A nanobody against an antibiotic biosynthesis monooxygenase from Myxococcia

The starting design is a nanobody that meets the monooxygenase with all three CDR loops, across a surface of helices, strands and a loop. Every structure and binding outcome here is a computer prediction, not an assay result.

Target: MPDSRVRVVARFAVKPEFIDAFIEAARRTMVEPTLGEPGCIEYDLCQDQAEPGRFAMIETWESADALAVHLAQESLQQAVGALMHMAAEPPTVQRLASISSAD

Starting binder: QVQLVESGGGLVQVGGSLRLSCVVSGSTDFFDTVGWYRQAPGKRREMVADINVYNWPRYAGSVKGRFTISRDNAKKTSYLQMNNVKPEDTGVYYCRLRDDGDYWGQGTQVTVSS

Backbone model:
């Protein structure tokens, strides 16, 4: 069966002195609000086990429309903007179609 | 059928300013990474600037500090503000959208005259 879900990996590289602050701010300003959004199935902030300044937001959205609404949120843009001074590198976003579940 | 329509090109004097616009229309689920590339006669098309879905811009070294890219998500539009233009900025400027596919506009000519 076709899978209408969209997977996203958003990656953040955080300066060493800001790691704890980033986790706290990202949880409060990105994770908590996003989990309440329509169509958000998974929104999980993960830390690289070998490189503690590297993070991924692992996301699953019910549909492309749900993700589009999320990405258009001014509050998300403000949250990411507020975290910019902590970033060592520009964040990246990769939108993924599931191969294994779409068959 | 995604369409990218550039506008704002034209003749500009050295040291002057010009603002390019790129309107994205058609069936696209997102307005992901949008950017500007340019091609001078006899040269390869080169990246000028792009801006991702998180509103984070990148610039070619040759334009950093002089050009500013921005986006309006509600209008699915990207802008390239070109300040303090130089003769080497002359070329055809193409809008590029990397979204559910890779899309290009037809280009708008910018000519810097002394």
């Amino acid at each position: 069966m076709p899978d209408s879900r969209v997977r996203v990996v958003a990656r953040f590289a955080v300066k060493p002195e800001f790691i704890d602050a980033f986790i706290e701010a990202a949880r409060r300003t990105m994770v908590e609000p996003t989990l309440g959004e329509p169509g958000c199935i998974e929104y999980d902030l993960c830390q690289d086990q070998a490189e503690p300044g590297r993070f991924a937001m692992i996301e699953t959205w019910e549909s492309a429309d749900a993700l589009a609404v999320h990405l258009a949120q001014e509050s998300l843009q403000q949250a990411v903007g507020a975290l910019m001074h902590m970033a060592a590198e520009p964040p990246t976003v990769q939108r993924l179609a599931s191969i294994s579940s779409a068959d | 059928q995604v369409q990218l329509v550039e506008s704002g090109g034209g003749l500009v004097q050295v040291g002057g300013s010009l603002r390019l616009s790129c309107v994205v229309s058609g069936s696209t689920d997102f307005f992901d990474t949008v950017g500007w590339y340019r091609q001078a006669p006899g040269k390869r098309r080169e990246m000028v600037a792009d801006i991702n879905v998180y509103n984070w811009p990148r610039y070619a070294g040759s334009v950093k500090g002089r050009f500013t890219i921005s986006r309006d998500n509600a209008k699915k539009t990207s802008y390239l503000q070109m300040n303090n233009v130089k003769p080497e900025d002359t070329g055809v400027y193409y809008c590029r959208l990397r979204d559910d596919g890779d899309y290009w506009g037809q280009g708008t000519q910018v000519t810097v005259s002394s």

Numbering runs sequentially along each chain, without an antibody scheme. The binder's CDR1 sits by target Leu71 and Arg95, its CDR2 covers a nonpolar patch including target Val80, Met84, Pro91 and Val93, and its CDR3 reaches target Arg95. Each variant mutates the incumbent, the best binder so far, and replaces it only if predicted to be better.

Problem. Binder Asp29, in CDR1, grazes target Ala64 and Ala68. Would you expect p.Asp29Ser to destabilise the binder–target complex?

Solution. No, predicted stability stays about the same, and the incumbent remains. Serine makes no lasting contact, but there was probably little to lose.

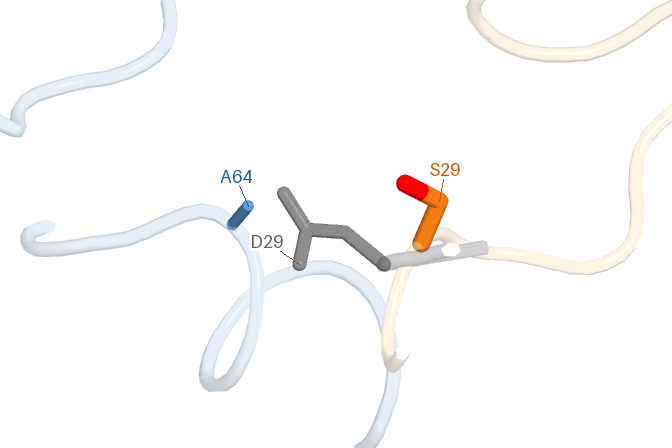
The p.Asp29Ser site beside target Ala64, with the old side chain gray, the new one orange and target residues blue, as in all close-ups. These views use one predicted model apiece and draw its polar contacts as dashes; the text follows the consensus of the predictions, so the two can differ.

Problem. Binder Asp100, in CDR3, brushes target Arg95. Can you tell whether p.Asp100Glu is predicted to damage the interface?

Solution. No, binding likely holds, and the incumbent stays. The longer acid finds no steady partner, suggesting a peripheral position. Binder Phe30 loses target Ala68 and Leu71 without evident cost.

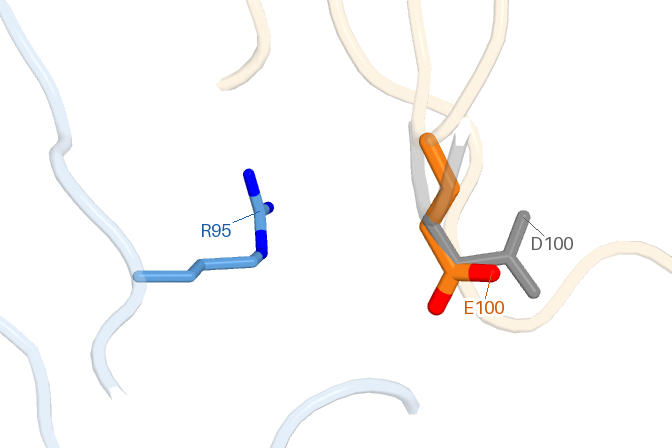
The p.Asp100Glu site with target Arg95.

Problem. In CDR2, binder Val53 rests on target Leu71 and Val93 and makes a backbone hydrogen bond to target Gln77. Binder Trp56 covers target Met84, Ala87, Pro90 and Pro91. Should we expect p.Val53Asp with p.Trp56Val to boost binding?

Solution. No, expect a decline, so both are discarded. The variant cannot be placed reliably on the target. Burying a charge among nonpolar groups and removing a broad ring could each be responsible.

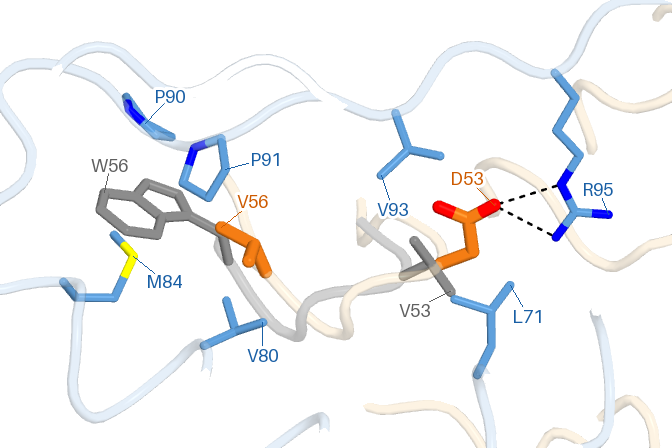
The p.Val53Asp and p.Trp56Val sites with target Leu71, Met84, Pro90, Pro91 and Val93.

Problem. Binder Phe30, in CDR1, lies against target Ala64, Leu67, Ala68, Leu71 and Arg95. Does p.Phe30Glu reduce the binder's predicted hold?

Solution. Yes, the modelled hold is reduced, and the mutation is dropped. No dependable binding arrangement emerges. Despite the nearby arginine, this mostly nonpolar surface probably suits a ring better than an acid.

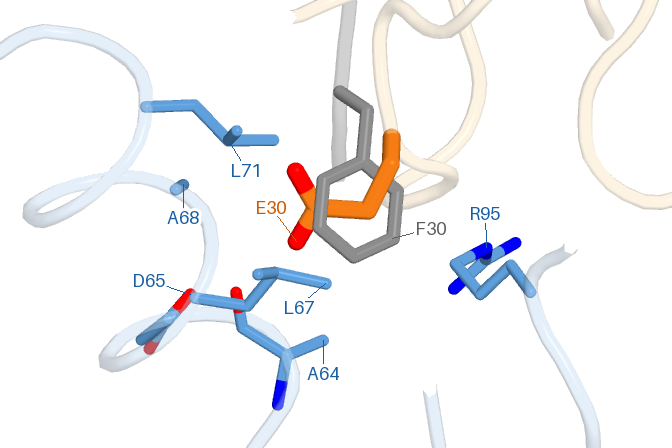
The p.Phe30Glu site with target Ala64, Leu67, Ala68, Leu71 and Arg95.

Problem. In CDR2, binder Tyr54 contacts target Ala10, Val80, Pro91 and Val93, while binder Arg58 has no steady partner. Would you expect p.Tyr54Leu with p.Arg58Glu to destabilise the complex?

Solution. No, the complex is likely stabilised, and this variant becomes the incumbent. Leu54 trades target Ala10 for Phe12, keeping the other contacts, and Glu58 meets target Pro90. Binder Pro57 gains target Met84, and framework Asn73 touches target Ala72 and hydrogen-bonds to the target's Leu71 backbone. Leucine may fit the nonpolar pocket better, though the pairing prevents assigning credit.

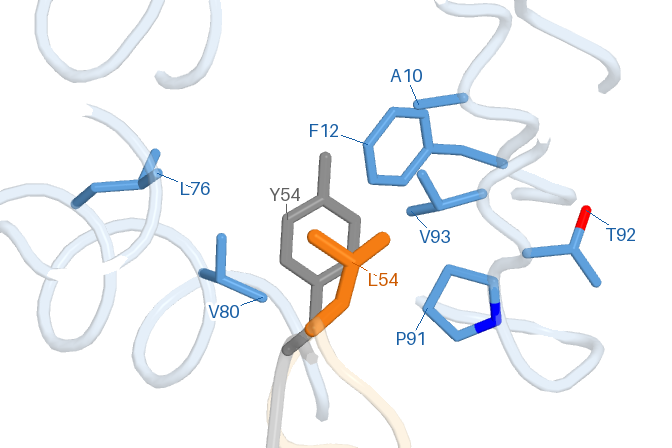
The p.Tyr54Leu site with target Ala10, Phe12, Val80, Pro91 and Val93.

Problem. Binder Leu54 now nestles among target Phe12, Val80, Pro91 and Val93. Is p.Leu54Ser predicted to damage the interface?

Solution. Yes, binding likely suffers badly, so leucine stays. The model finds no convincing placement. Small, polar serine presumably leaves the pocket unfilled.

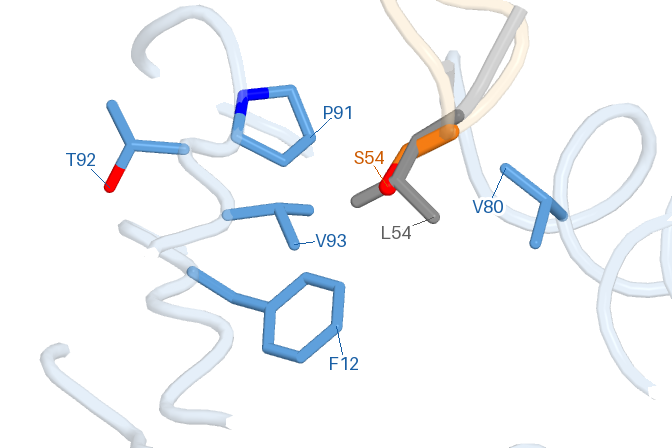
The p.Leu54Ser site with target Phe12, Val80, Pro91 and Val93.

Problem. Binder Asp32, in CDR1, began with a salt bridge to target Arg95 but only skims it in the incumbent. Should we expect p.Asp32Gly to boost binding?

Solution. Yes, a boost is likely, and Gly32 is carried forward. It makes no steady contact itself, but binder Asp29 now forms a salt bridge with target Arg95, and binder Phe31 gains target Leu67 and Leu71. Binder Phe30 gives up target Leu67 and Arg95, and binder Pro57 leaves target Met84. Glycine's backbone freedom may let CDR1 settle more favorably.

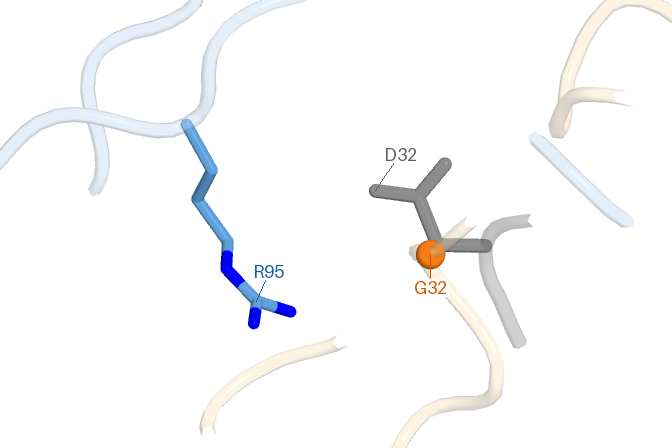
The p.Asp32Gly site with target Arg95.

Problem. Binder Val53 sits against target Leu71 and Val93, and binder Asn55, also in CDR2, lightly touches target Gln77 and Met84. Does p.Val53Phe with p.Asn55Gly reduce the predicted hold?

Solution. Yes, the modelled hold is greatly reduced, and the pair is rejected. No reliable complex is predicted. Phenylalanine may be too bulky, or glycine may loosen the loop; this variant cannot distinguish them.

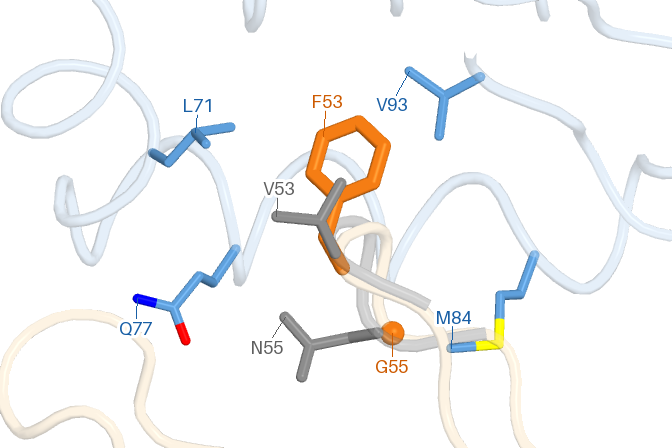
The p.Val53Phe and p.Asn55Gly sites with target Leu71, Gln77, Met84 and Val93.

Problem. Binder Phe31, in CDR1, spans target Leu67, Leu71, Val93, Gln94 and Arg95. Would you expect p.Phe31Leu to destabilise the complex?

Solution. Yes, the complex is likely destabilised, so phenylalanine stays. Leucine loses target Leu67 and Gln94, although binder Asp29 picks up target Ala68. The flat ring probably bridges helix and strand more fully.

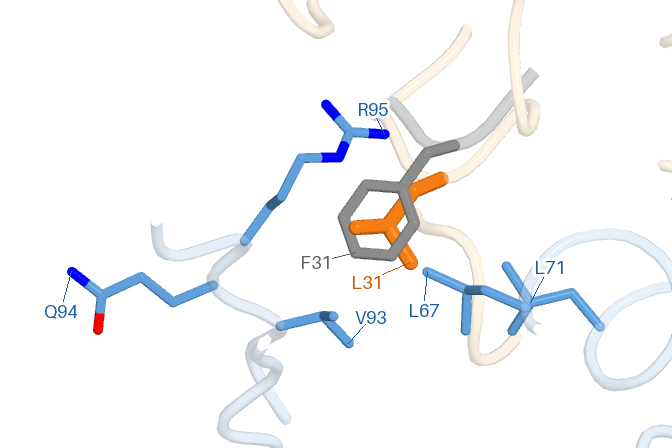
The p.Phe31Leu site with target Leu67, Leu71, Val93, Gln94 and Arg95.

Problem. Binder Asn55 grazes target Gln77 and Met84, while binder Trp56 covers target Met84, Ala87, Pro90 and Pro91. Can you tell whether p.Asn55Met with p.Trp56His is predicted to damage the interface?

Solution. Yes, binding likely suffers, and neither is kept. Met55 leans on target Gln77, but His56 retains only the target prolines. The smaller, more polar ring is a plausible cause, though methionine may contribute.

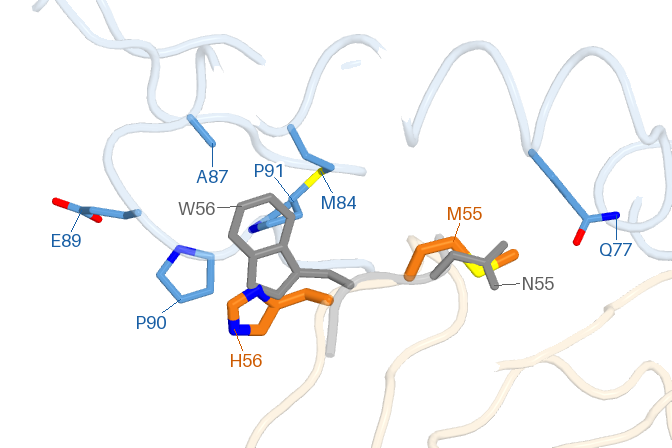
The p.Asn55Met and p.Trp56His sites with target Gln77, Met84, Ala87, Pro90 and Pro91.

Problem. Binder Glu58 makes only glancing contact with target Pro90 in this incumbent. Should we expect p.Glu58Leu to boost binding?

Solution. No, expect essentially no change, so glutamate stays. Leucine finds no steady partner, and its nonpolar surface probably goes unused at this edge.

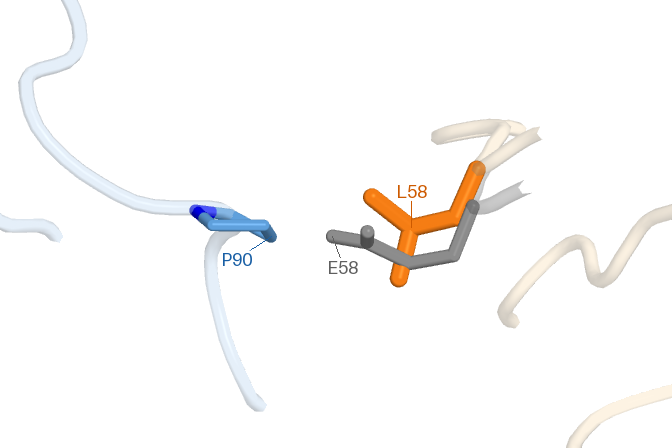
The p.Glu58Leu site with target Pro90.

Problem. Binder Asn55 still just brushes target Gln77 and Met84. Does p.Asn55Gly alone reduce the predicted hold?

Solution. No, the modelled hold becomes firmer, giving a new incumbent. Gly55 only skims target Met84, but binder Pro57 regains its packing there. Removing the side chain may ease the loop into place. The result also points to Phe53 as the trouble in the earlier pairing.

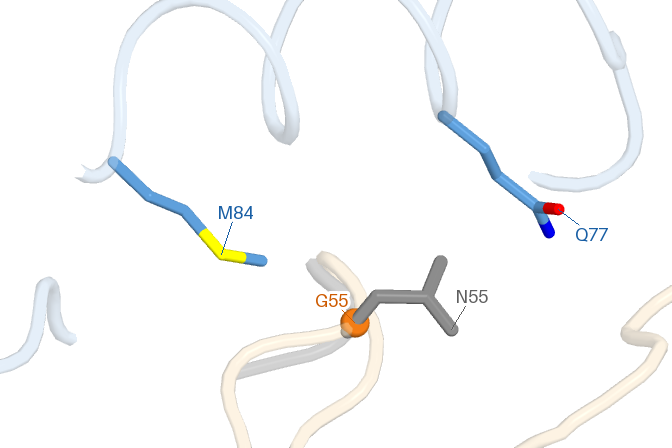
The p.Asn55Gly site with target Gln77 and Met84.

Problem. Binder Pro57, in CDR2, rests on target Met84. Would you expect p.Pro57Leu to destabilise the complex?

Solution. Yes, the complex is likely destabilised, and proline remains. Leucine hardly reaches target Met84, and binder Leu54 loses target Pro91. Proline's rigidity may hold the loop in a shape that helps its neighbours pack.

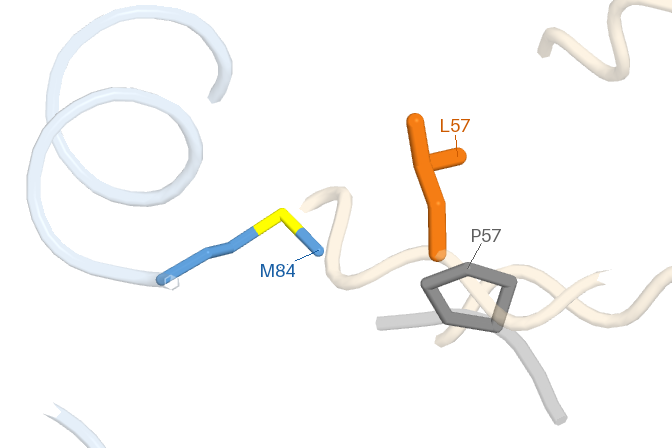
The p.Pro57Leu site with target Met84.

Problem. Binder Phe31 contacts target Leu67, Leu71, Val93 and Arg95, and binder Leu54 fills the pocket of target Phe12, Val80, Pro91 and Val93. Is p.Phe31Pro with p.Leu54Met predicted to damage the interface?

Solution. Yes, binding likely suffers severely, and both are discarded. Met54 keeps the pocket contacts, whereas Pro31 merely grazes target Leu71 and Arg95. Binder Asp29 loses its salt bridge and approaches the like-charged target Asp65. A distorted CDR1 is the likelier explanation, although neither mutation is tested alone.

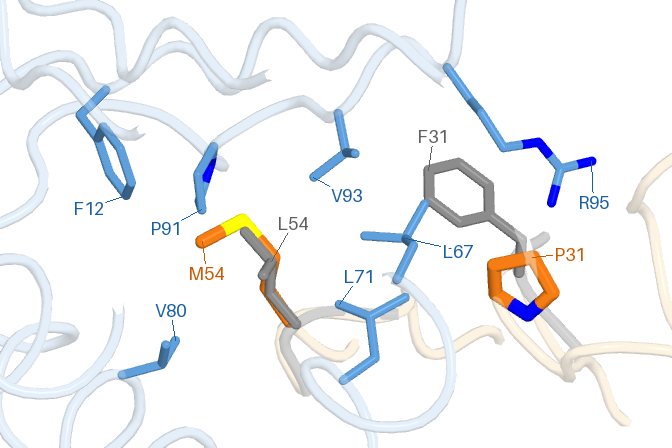
The p.Phe31Pro and p.Leu54Met sites with target Phe12, Leu71, Val80, Val93 and Arg95.

Problem. Binder Leu54 occupies that same pocket, and binder Gly55 skims target Met84. Should we expect p.Leu54Ile with p.Gly55Ala to boost binding?

Solution. Yes, a boost is likely, and both enter the incumbent. Ile54 preserves the pocket contacts, and Ala55 packs against target Gln77. Binder Trp56 gains target Val80, binder Glu58 settles on target Pro90, and framework Arg71 makes a backbone hydrogen bond with target Gln77. Isoleucine's branching, alanine's methyl group or both may seat the loop more snugly.

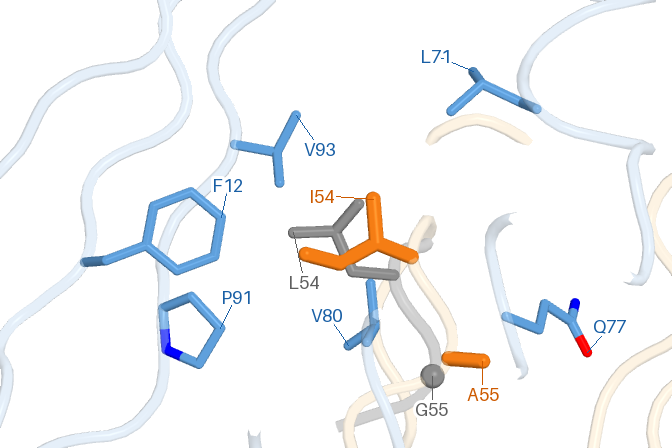
The p.Leu54Ile and p.Gly55Ala sites with target Phe12, Gln77, Val80, Pro91 and Val93.

Problem. Binder Ile54 contacts target Phe12, Val80, Pro91 and Val93, and binder Pro57 lies on target Met84. Does p.Ile54Asp with p.Pro57His reduce the predicted hold?

Solution. Yes, the modelled hold drops sharply, so the incumbent stands. His57 keeps target Met84, but Asp54 makes only faint contacts, and binder Asn52 loses its hydrogen bond to the target's Pro91 backbone. A charge probably suits the pocket poorly, and losing proline may add to the cost.

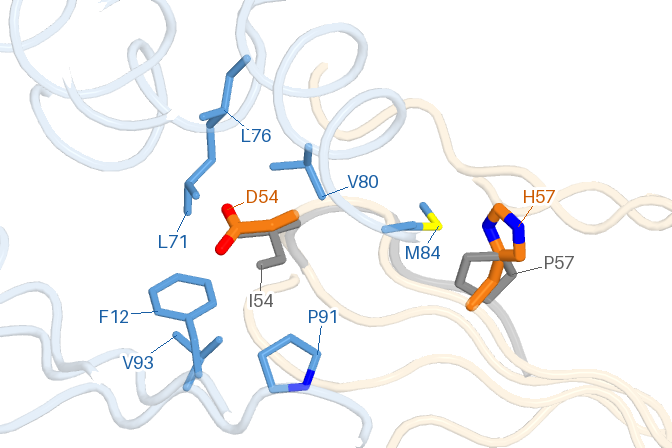
The p.Ile54Asp and p.Pro57His sites with target Phe12, Val80, Met84, Pro91 and Val93.

Problem. Binder Asp29 forms a salt bridge with target Arg95, and binder Phe31 lies across target Leu71, Val93, Gln94 and Arg95. Would you expect p.Asp29Phe with p.Phe31Tyr to destabilise the complex?

Solution. Yes, the complex is likely much less stable, and neither is kept. Phe29 has no steady partner. Tyr31 hydrogen-bonds to the target's Ala64 backbone and gains target Leu67, but leaves target Val93 and Gln94. Binder Val53 also loses target Leu71. The broken salt bridge, the shifted ring or both could explain the decline.

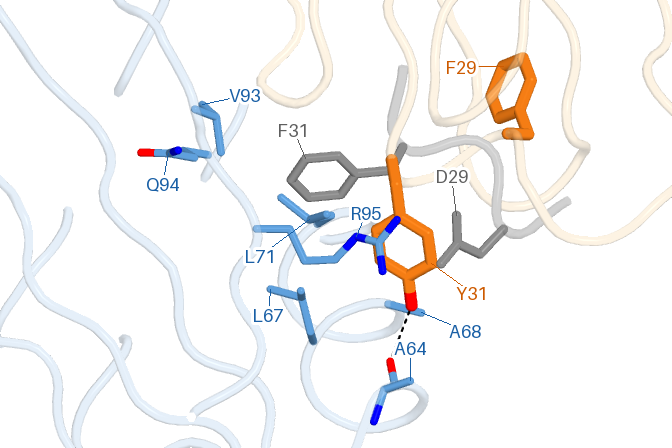
The p.Asp29Phe and p.Phe31Tyr sites with target Ala64, Leu67, Leu71, Val93 and Arg95.

Problem. Binder Ile54 remains among target Phe12, Val80, Pro91 and Val93. Can you tell whether p.Ile54Thr is predicted to damage the interface?

Solution. Yes, binding likely suffers greatly, so isoleucine stays. Threonine loses target Phe12 and only brushes the rest, while binder Ala55, Trp56 and Glu58 lose target Gln77, Val80 and Pro90, respectively. Threonine branches like isoleucine, so the pocket seems to depend on nonpolar bulk.

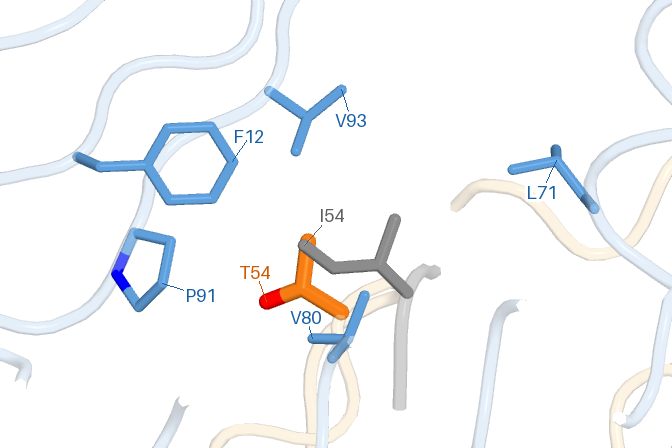
The p.Ile54Thr site with target Phe12, Val80, Pro91 and Val93.

Problem. Binder Glu58 rests against target Pro90. Should we expect p.Glu58Arg to boost binding?

Solution. No, expect about the same, and glutamate is retained. Arginine only grazes target Pro90. Charge appears unimportant here, which suggests that p.Tyr54Leu drove the earlier paired gain.

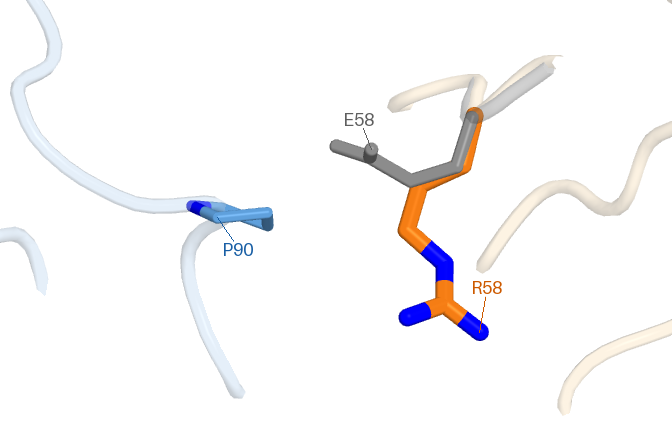
The p.Glu58Arg site with target Pro90.

The best design overall is the variant made by p.Leu54Ile with p.Gly55Ala. Relative to the start it carries p.Asp32Gly, p.Tyr54Ile, p.Asn55Ala and p.Arg58Glu. It is predicted to bind far better, with a confidently modelled interface.

Final binder: QVQLVESGGGLVQVGGSLRLSCVVSGSTDFFGTVGWYRQAPGKRREMVADINVIAWPEYAGSVKGRFTISRDNAKKTSYLQMNNVKPEDTGVYYCRLRDDGDYWGQGTQVTVSS

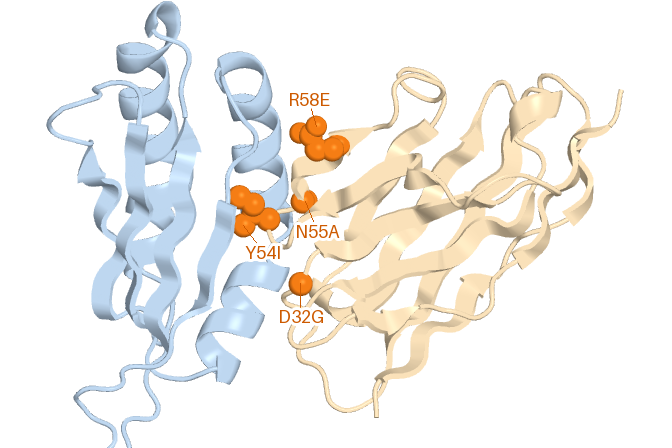
The whole final complex, with the target pale blue, the binder pale orange and side chains that differ from the start as orange spheres.

For this target, the predictions favor a nonpolar CDR2 core. Binder position 54 wants isoleucine or leucine against target Phe12, Val80, Pro91 and Val93. Around it, they favor compact Val53 on target Leu71 and Val93, a small residue at 55, broad Trp56 over target Met84 and the prolines, and rigid Pro57. Binder Asn52 and framework Arg71 and Asn73 add hydrogen bonds, while position 58 tolerates varied chemistry.

In CDR1, the predictions favor Phe31 between target Leu71 and the strand bearing Arg95, with glycine at 32 and Asp29 pairing with that arginine. They argue against small polar or charged residues at binder position 54, a bulky ring at 53, an acid at 30, and replacing Phe31, Trp56 or Pro57, although the case for Trp56 rests on paired mutations.